# A helical minibinder against MraZ

The binder covered a surface of the transcriptional regulator MraZ from Candidatus Sneabacter namystus that ran from a tyrosine-bearing loop, along a helix with several charged residues, to a largely hydrophobic patch beside a set of strands.

Target sequence: MLQNLFLSTYTNSIDKKGRISVPANFRNMINKESQHLIACPSIKNSCVEVYDDVRLETISNAVKALPPYSAERDAFETVIMGEATMLSIDGEGRVILPKHFLQYAKINTKATFIGKGTTFEIWNPDELNAYMSKAKQIAKKNLSILKNT

Starting binder sequence: SKAELIEAFRTSMENQTKVAESKLNKMLEAGAEGNAEAYDWHRKFLLSFLERMGEDIDEFDRQMRE

All structures and binding outcomes here came from computation, not experiment. Each candidate was made from the working design, meaning the best one so far, and compared with it. Every replacement was in the binder.

## S12A+F60L

Computationally, the binder carrying S12A+F60L bound less well than the starting design. Binder Ser12 had rested against target Tyr69 and hydrogen-bonded to target Asp74, while the backbone of binder Phe60 had bonded to Tyr69. The candidate could not be placed reliably on the target. Losing the serine hydroxyl may have mattered, but its effect could not be separated from that of F60L.

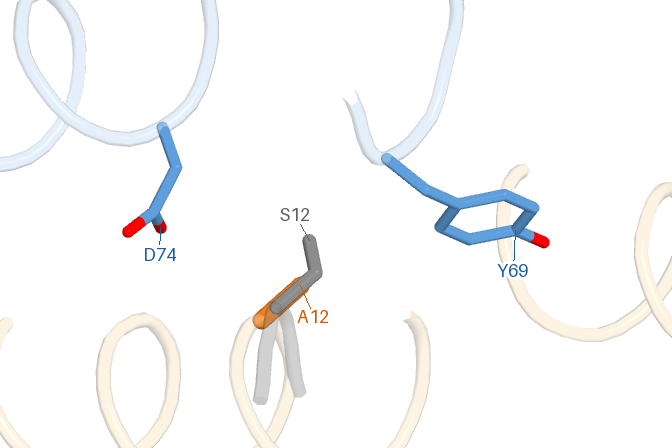
S12A is shown near target Tyr69 and Asp74, with the old side chain gray, the new one orange and target residues blue. In every panel, a dashed line is a polar contact in that particular model; the description keeps to bonds found in a majority of the models.

## F9Y+N35Q

The predicted interaction made by the F9Y+N35Q variant lost a great deal of strength. Binder Phe9 had lain against target Tyr69, and Asn35, in the binder's loop, had hydrogen-bonded to target Ser88. Both replacements added only a little bulk, yet no dependable arrangement emerged, leaving the cause unresolved.

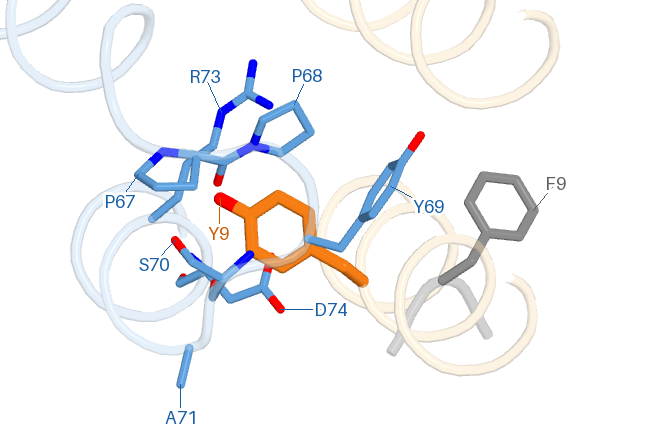
F9Y is laid onto the earlier design's pose, near target Pro68, Tyr69, Arg73 and Asp74.

## F49K

Once F49K was made, the modelled interaction with the target was undermined. Phe49, on the binder's second helix, had contacted target Glu77. Lysine might have paired with that acid, but the complex became uncertain, suggesting that hydrophobic bulk served better here than a complementary charge.

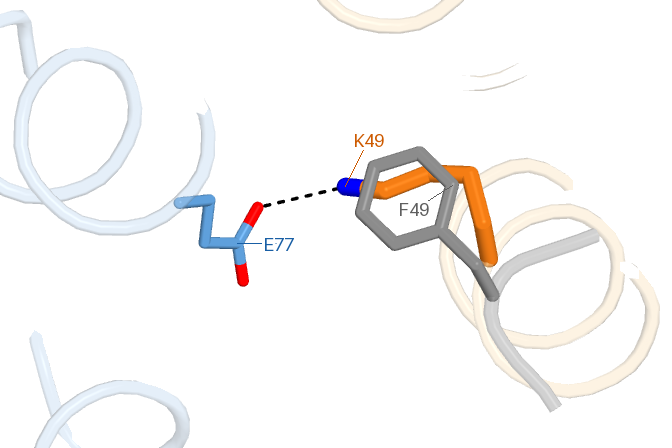
F49K is shown beside target Glu77.

## K23Q

For the K23Q variant, predicted affinity rose sharply, and it became the working design. Lys23, on the binder's first helix, had touched target Gly82 and hydrogen-bonded to the backbone of target Met81 and Ala84. Glutamine kept those bonds without the Gly82 contact. Its neutral amide can both donate and accept hydrogen bonds, and probably cost less to bury than a charged amine.

Elsewhere, binder Val19, Phe49 and Arg52 gained contacts with target Glu77, Met81 and Lys64, respectively. Binder Lys26 lost its bond to the target's Gly82 backbone, and binder His42 its packing against target Met86, so a broader resettling may have contributed.

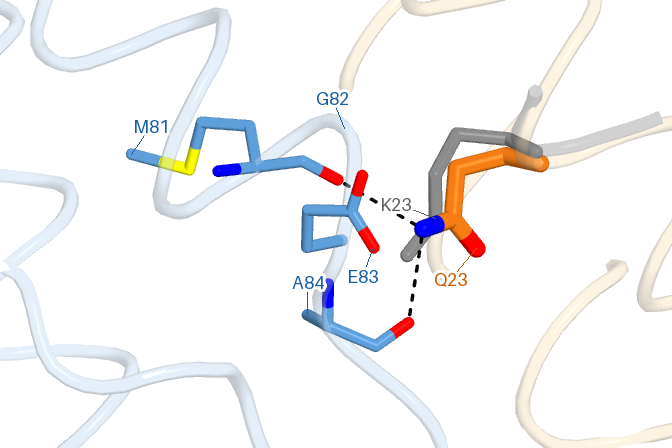
K23Q is shown with target Met81, Gly82, Glu83 and Ala84.

## S22A+N35R

The computed binding call for S22A+N35R was a large loss. Binder Ser22 had sat against target Gly82 and hydrogen-bonded to its backbone, whereas binder Asn35 only grazed target Ser88 in this working design. Alanine removed the hydroxyl, and arginine put a long, charged side chain in the loop. Either could have been responsible, and no trustworthy complex was available to distinguish them.

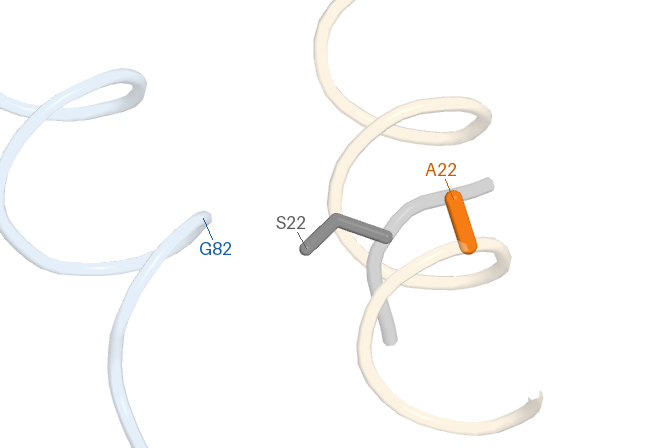
S22A is superimposed on the earlier design's pose, beside target Gly82.

## H42Y

Computationally, the binder carrying H42Y bound unfavorably compared with the working design. His42, on the binder's second helix, had contacted target Thr85 and hydrogen-bonded to the backbone of target Met86. Tyrosine retained both interactions and added packing against Met86. However, binder Val19 left target Glu77, and binder Lys26 traded contact with target Glu83 for a bond to the Ala84 backbone. The larger ring may have fitted locally at the expense of the neighboring helix.

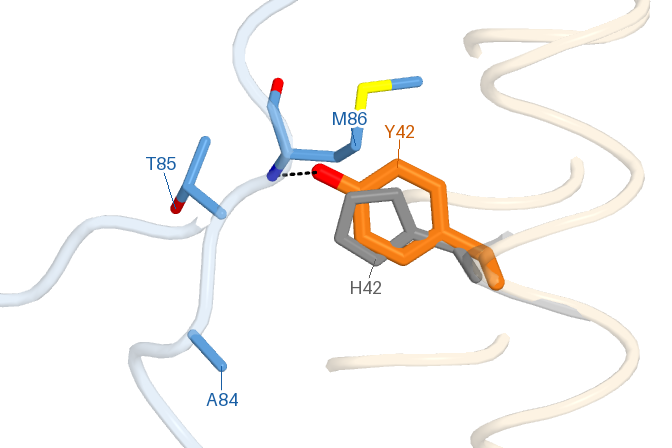
H42Y is shown with target Ala84, Thr85 and Met86.

## R52D+Q63R

The predicted interaction made by the R52D+Q63R variant gained strength, and both replacements were carried forward alongside K23Q. Binder Arg52 had formed a salt bridge with target Glu77 and a bond to the target's Ser60 backbone, but it also lay against target Lys64 and near target Arg73, both positive. Aspartate kept only the Lys64 contact, so relief of charge repulsion may have outweighed the lost bonds.

Binder Gln63 had brushed target Tyr69, and arginine brushed both Pro68 and Tyr69. Neither replacement was tried alone, so the gain belonged to the pair.

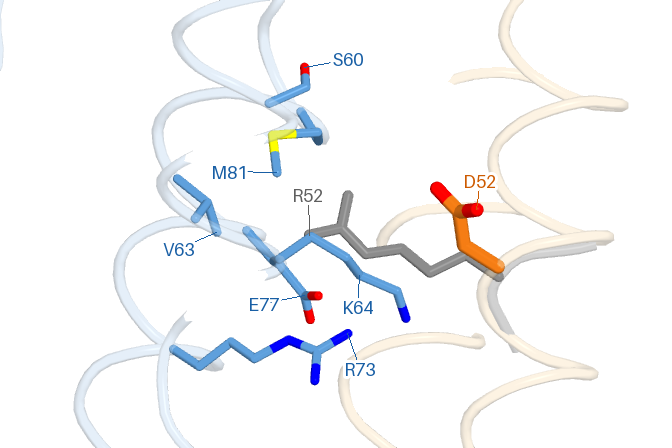
R52D is shown among target Ser60, Lys64, Arg73 and Glu77.

## N15K+H42Y

Once N15K+H42Y was made, the modelled interaction was weakened. Binder Asn15 had hydrogen-bonded to target Thr78 and the Asp74 backbone, whereas lysine merely leaned against Asp74. Binder Tyr42 kept the bond to the target's Met86 backbone but shifted its packing from Thr85 to Met86. Bonds from binder Gln23 to target Met81 and from binder Asn35 to target Ser88 also disappeared. This candidate alone could not show which replacement was costly.

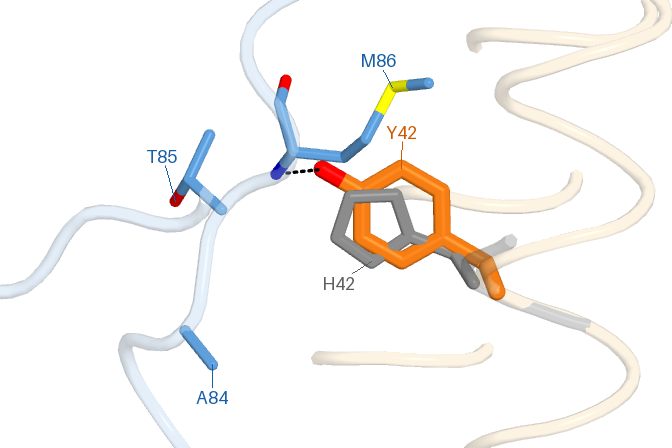
H42Y is shown beside target Ala84, Thr85 and Met86.

## H42Y with Asp52 and Arg63 in place

For the H42Y variant, predicted affinity fell relative to the working design. Tyrosine again added packing against target Met86, while binder Val19 lost target Glu77 and binder Lys26 gained bonds to the target backbone at Glu83 and Ala84. H42Y was therefore enough to cause a loss in this background too, despite the added hydrogen bonds.

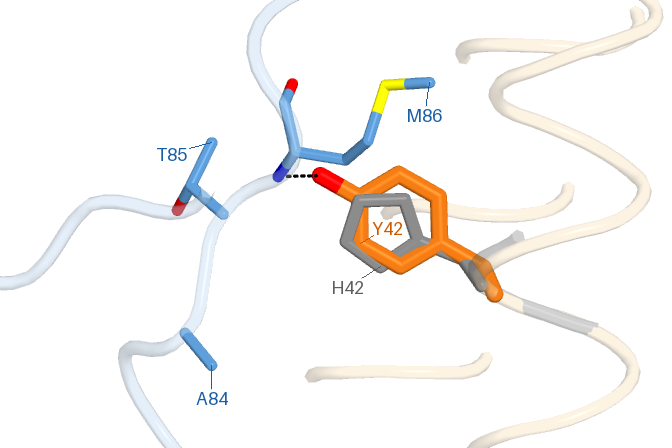
Target Ala84, Thr85 and Met86 are drawn around H42Y.

## N15K

The computed binding call for N15K was essentially no change, and the working design kept Asn15. Lysine stayed against target Asp74 but gave up the bonds to its backbone and to target Thr78. Attraction to this acidic stretch may have compensated. Binder Val19 lost target Glu77 here as well, so that loss alone was unlikely to explain the H42Y results.

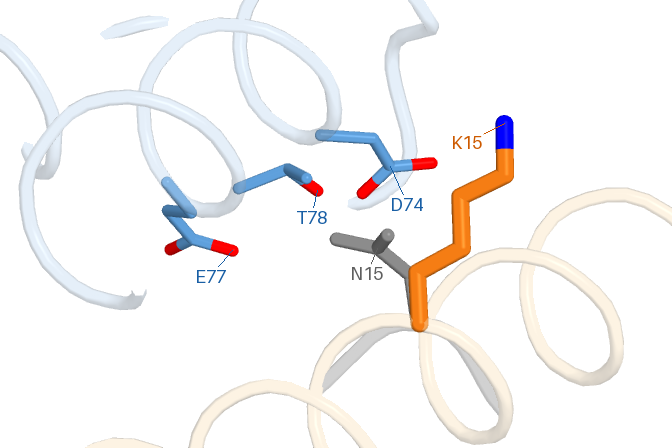
N15K is shown with target Asp74, Glu77 and Thr78.

## E33Q+H42Y

Computationally, the binder carrying E33Q+H42Y bound less well than the working design. Neither glutamate nor glutamine at binder position 33 made lasting contact with the target. Binder Tyr42 lay against target Met86 instead of Thr85, and binder Asn35 lost its bond to target Ser88, although binder Lys26 gained bonds to the target backbone. The outcome was consistent with that of H42Y alone.

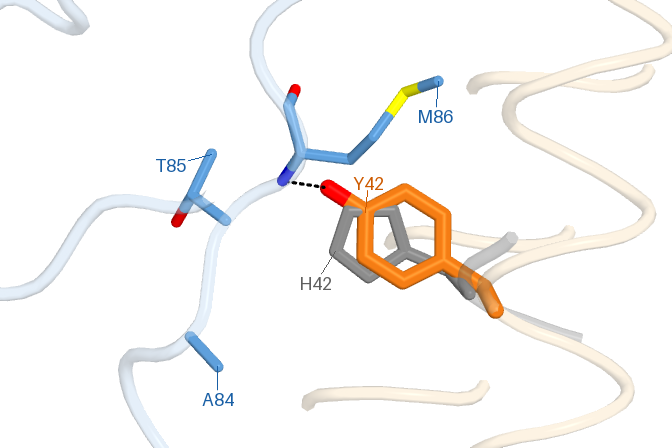
H42Y appears next to target Ala84, Thr85 and Met86.

## E51K+G54R

The predicted interaction made by the E51K+G54R variant kept about the strength of the working design, and the pair was not retained. Both positions lay on the binder's second helix and did not engage the target before or after, which probably explained why the added positive charge mattered so little.

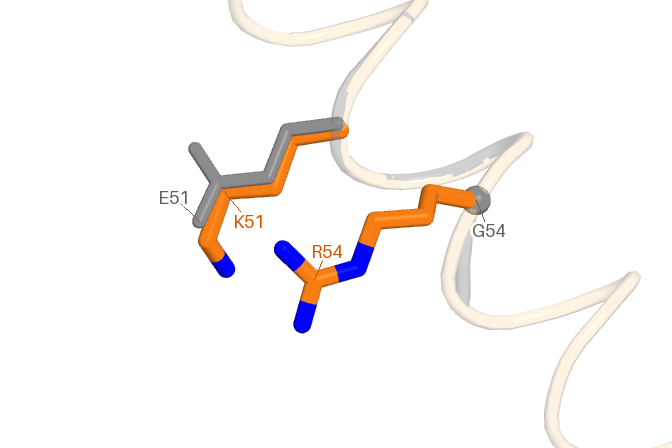
E51K and G54R are shown, with no target residue near enough to draw.

## A38L

Once A38L was made, the modelled interaction was severely undermined. Ala38, early in the binder's second helix, had nestled against target Met86. Leucine still touched it, but binder Asn35 lost its bond to target Ser88, and binder Lys26 exchanged its bond to target Thr85 for one to the Gly82 backbone. The bulkier side chain probably prevented a close approach to the target strand.

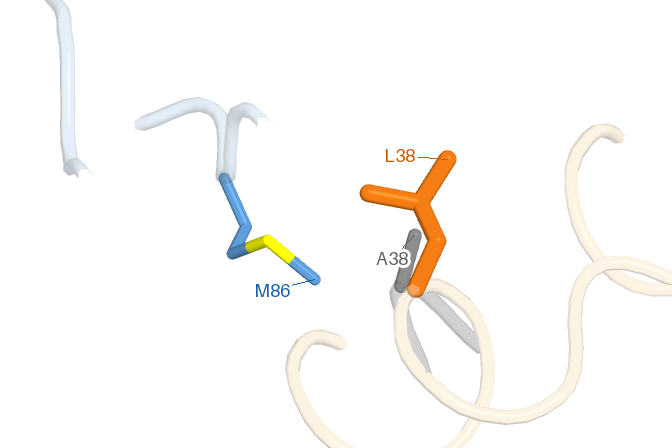
A38L is shown against target Met86.

## S22N+H42Y

For the S22N+H42Y variant, predicted affinity fell. Binder Asn22 only skimmed target Gly82, losing the serine's bond to that backbone. Binder Tyr42 again favored target Met86 over Thr85, and binder Asn35 lost its bond to target Ser88. Because H42Y was unfavorable by itself, the contribution of S22N remained unclear.

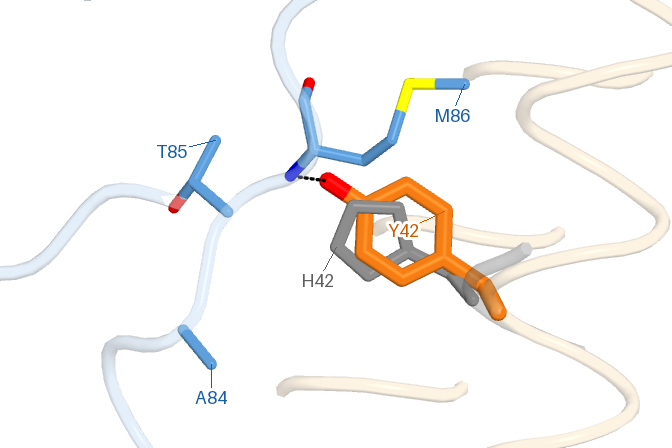
H42Y is drawn with target Ala84, Thr85 and Met86.

## Q16E+E37K

The computed binding call for Q16E+E37K was a large loss, with no reliable placement on the target. Binder Gln16 had lightly touched target Glu77, while binder Glu37 had hydrogen-bonded to target His36 and contacted target Met86. Placing one acid near another could have caused repulsion, and reversing the charge at position 37 could have broken the histidine bond. Neither effect was isolated.

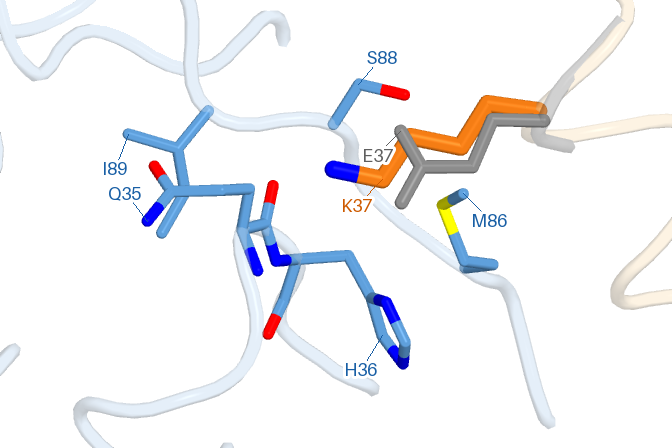
E37K is laid onto the earlier design's pose, near target Gln35, His36, Met86 and Ser88.

## N15Y+Q23I

Computationally, the binder carrying N15Y+Q23I bound far less well than the working design. Binder Asn15 had bonded to target Asp74 and Thr78, and binder Gln23 to the target backbone at Met81 and Ala84. The new complex was too uncertain to interpret. Isoleucine's side chain cannot hydrogen-bond and tyrosine may have been too bulky, so either replacement could have contributed.

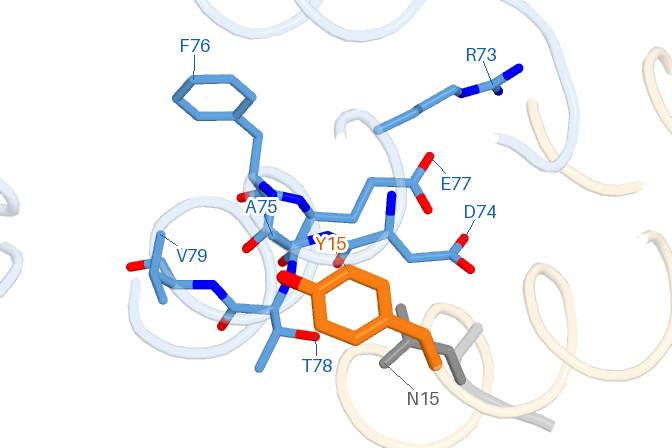
N15Y is superimposed on the earlier design's pose, along the target stretch from Arg73 to Val79.

## F9G+R63M

The predicted interaction made by the F9G+R63M variant lost strength. Glycine left binder position 9 with only a faint contact to target Tyr69, and binder Met63 grazed Tyr69 without reaching target Pro68. Binder Leu5 and Asp56 lost their packing against the tyrosine as binder Met13 and Phe60 gained it. Removing the phenyl ring plausibly loosened this pocket, though R63M may have shared the cost.

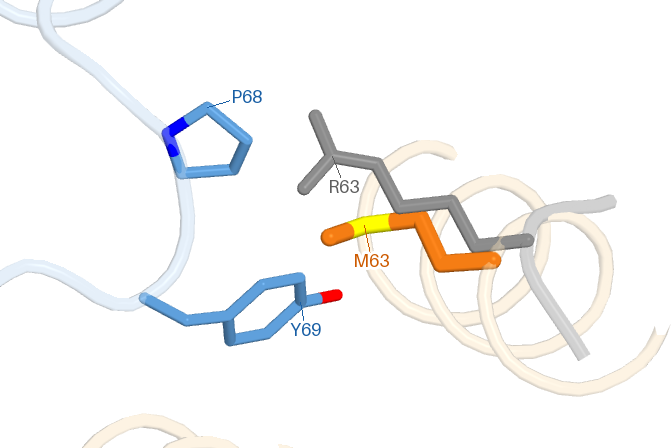
R63M is shown near target Pro68 and Tyr69.

## S22N+D56N

Once S22N+D56N was made, the modelled interaction was weakened. Binder Asn22 touched target Gly82 without the serine's hydrogen bond. Binder Asn56 preserved the contacts with target Tyr69 and removed a negative charge near target Glu77, but lost the salt bridge to target Arg73. A new bond from binder Gln16 to Glu77 apparently did not compensate. Either lost interaction could have mattered.

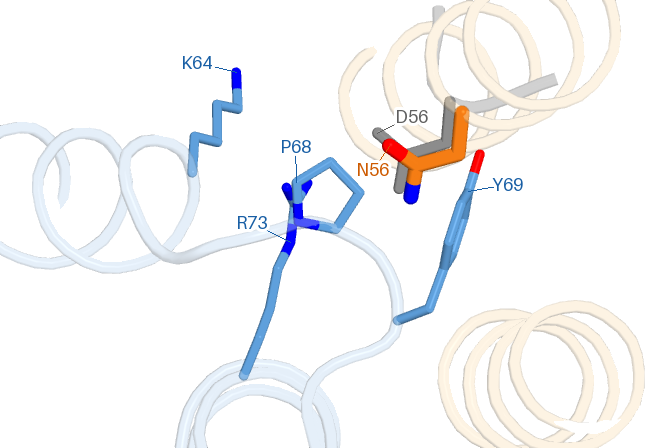
D56N is shown with target Lys64, Pro68, Tyr69 and Arg73.

## K23Q+R52D+Q63R: the final design

The best design overall carried K23Q+R52D+Q63R. It was predicted to bind far better than the starting design, and its interface was modelled with confidence.

Final binder sequence: SKAELIEAFRTSMENQTKVAESQLNKMLEAGAEGNAEAYDWHRKFLLSFLEDMGEDIDEFDRRMRE

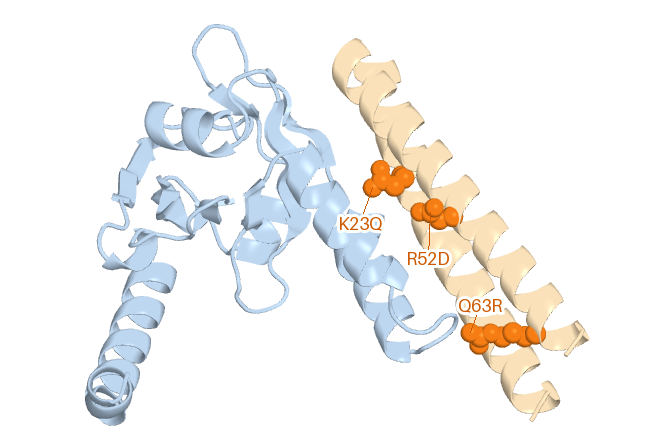
The whole final complex is shown with the target pale blue, the binder pale orange and the side chains that differ from the start as orange spheres.

## What the predictions favored

At the target's Tyr69 loop, the predictions favored a pocket of binder Leu5, Phe9 and Ser12, with the serine bonded to target Asp74. The backbones of binder Asp56 and Phe60 also held the tyrosine, and the Asp56 side chain paired with target Arg73.

In the middle, they favored neutral polar side chains facing the target backbone from Met81 to Ala84: most clearly binder Gln23, alongside a small Ser22. Hydrophobic binder Val19, Phe45 and Phe49 covered target Met81. Near target Lys64 and Arg73, aspartate was preferred to arginine at binder position 52, at least together with Arg63.

At the strands, they favored a small Ala38 and His42 on the binder, next to target Met86. Binder Asn35 and Glu37 supplied hydrogen bonds to target Ser88 and His36, and binder Trp41, which was never varied, covered target Ile38, Leu56 and Met86.

The clearest things to avoid were extra bulk at binder positions 38 and 42 and lysine at 49. Replacements at 9, 12, 22, 35, 37 and 56, and isoleucine at 23, fared poorly but were tested only in pairs, so they warranted caution rather than firm rules. Lysine at 15 and added positive charge at 51 and 54 were tolerated without predicted benefit.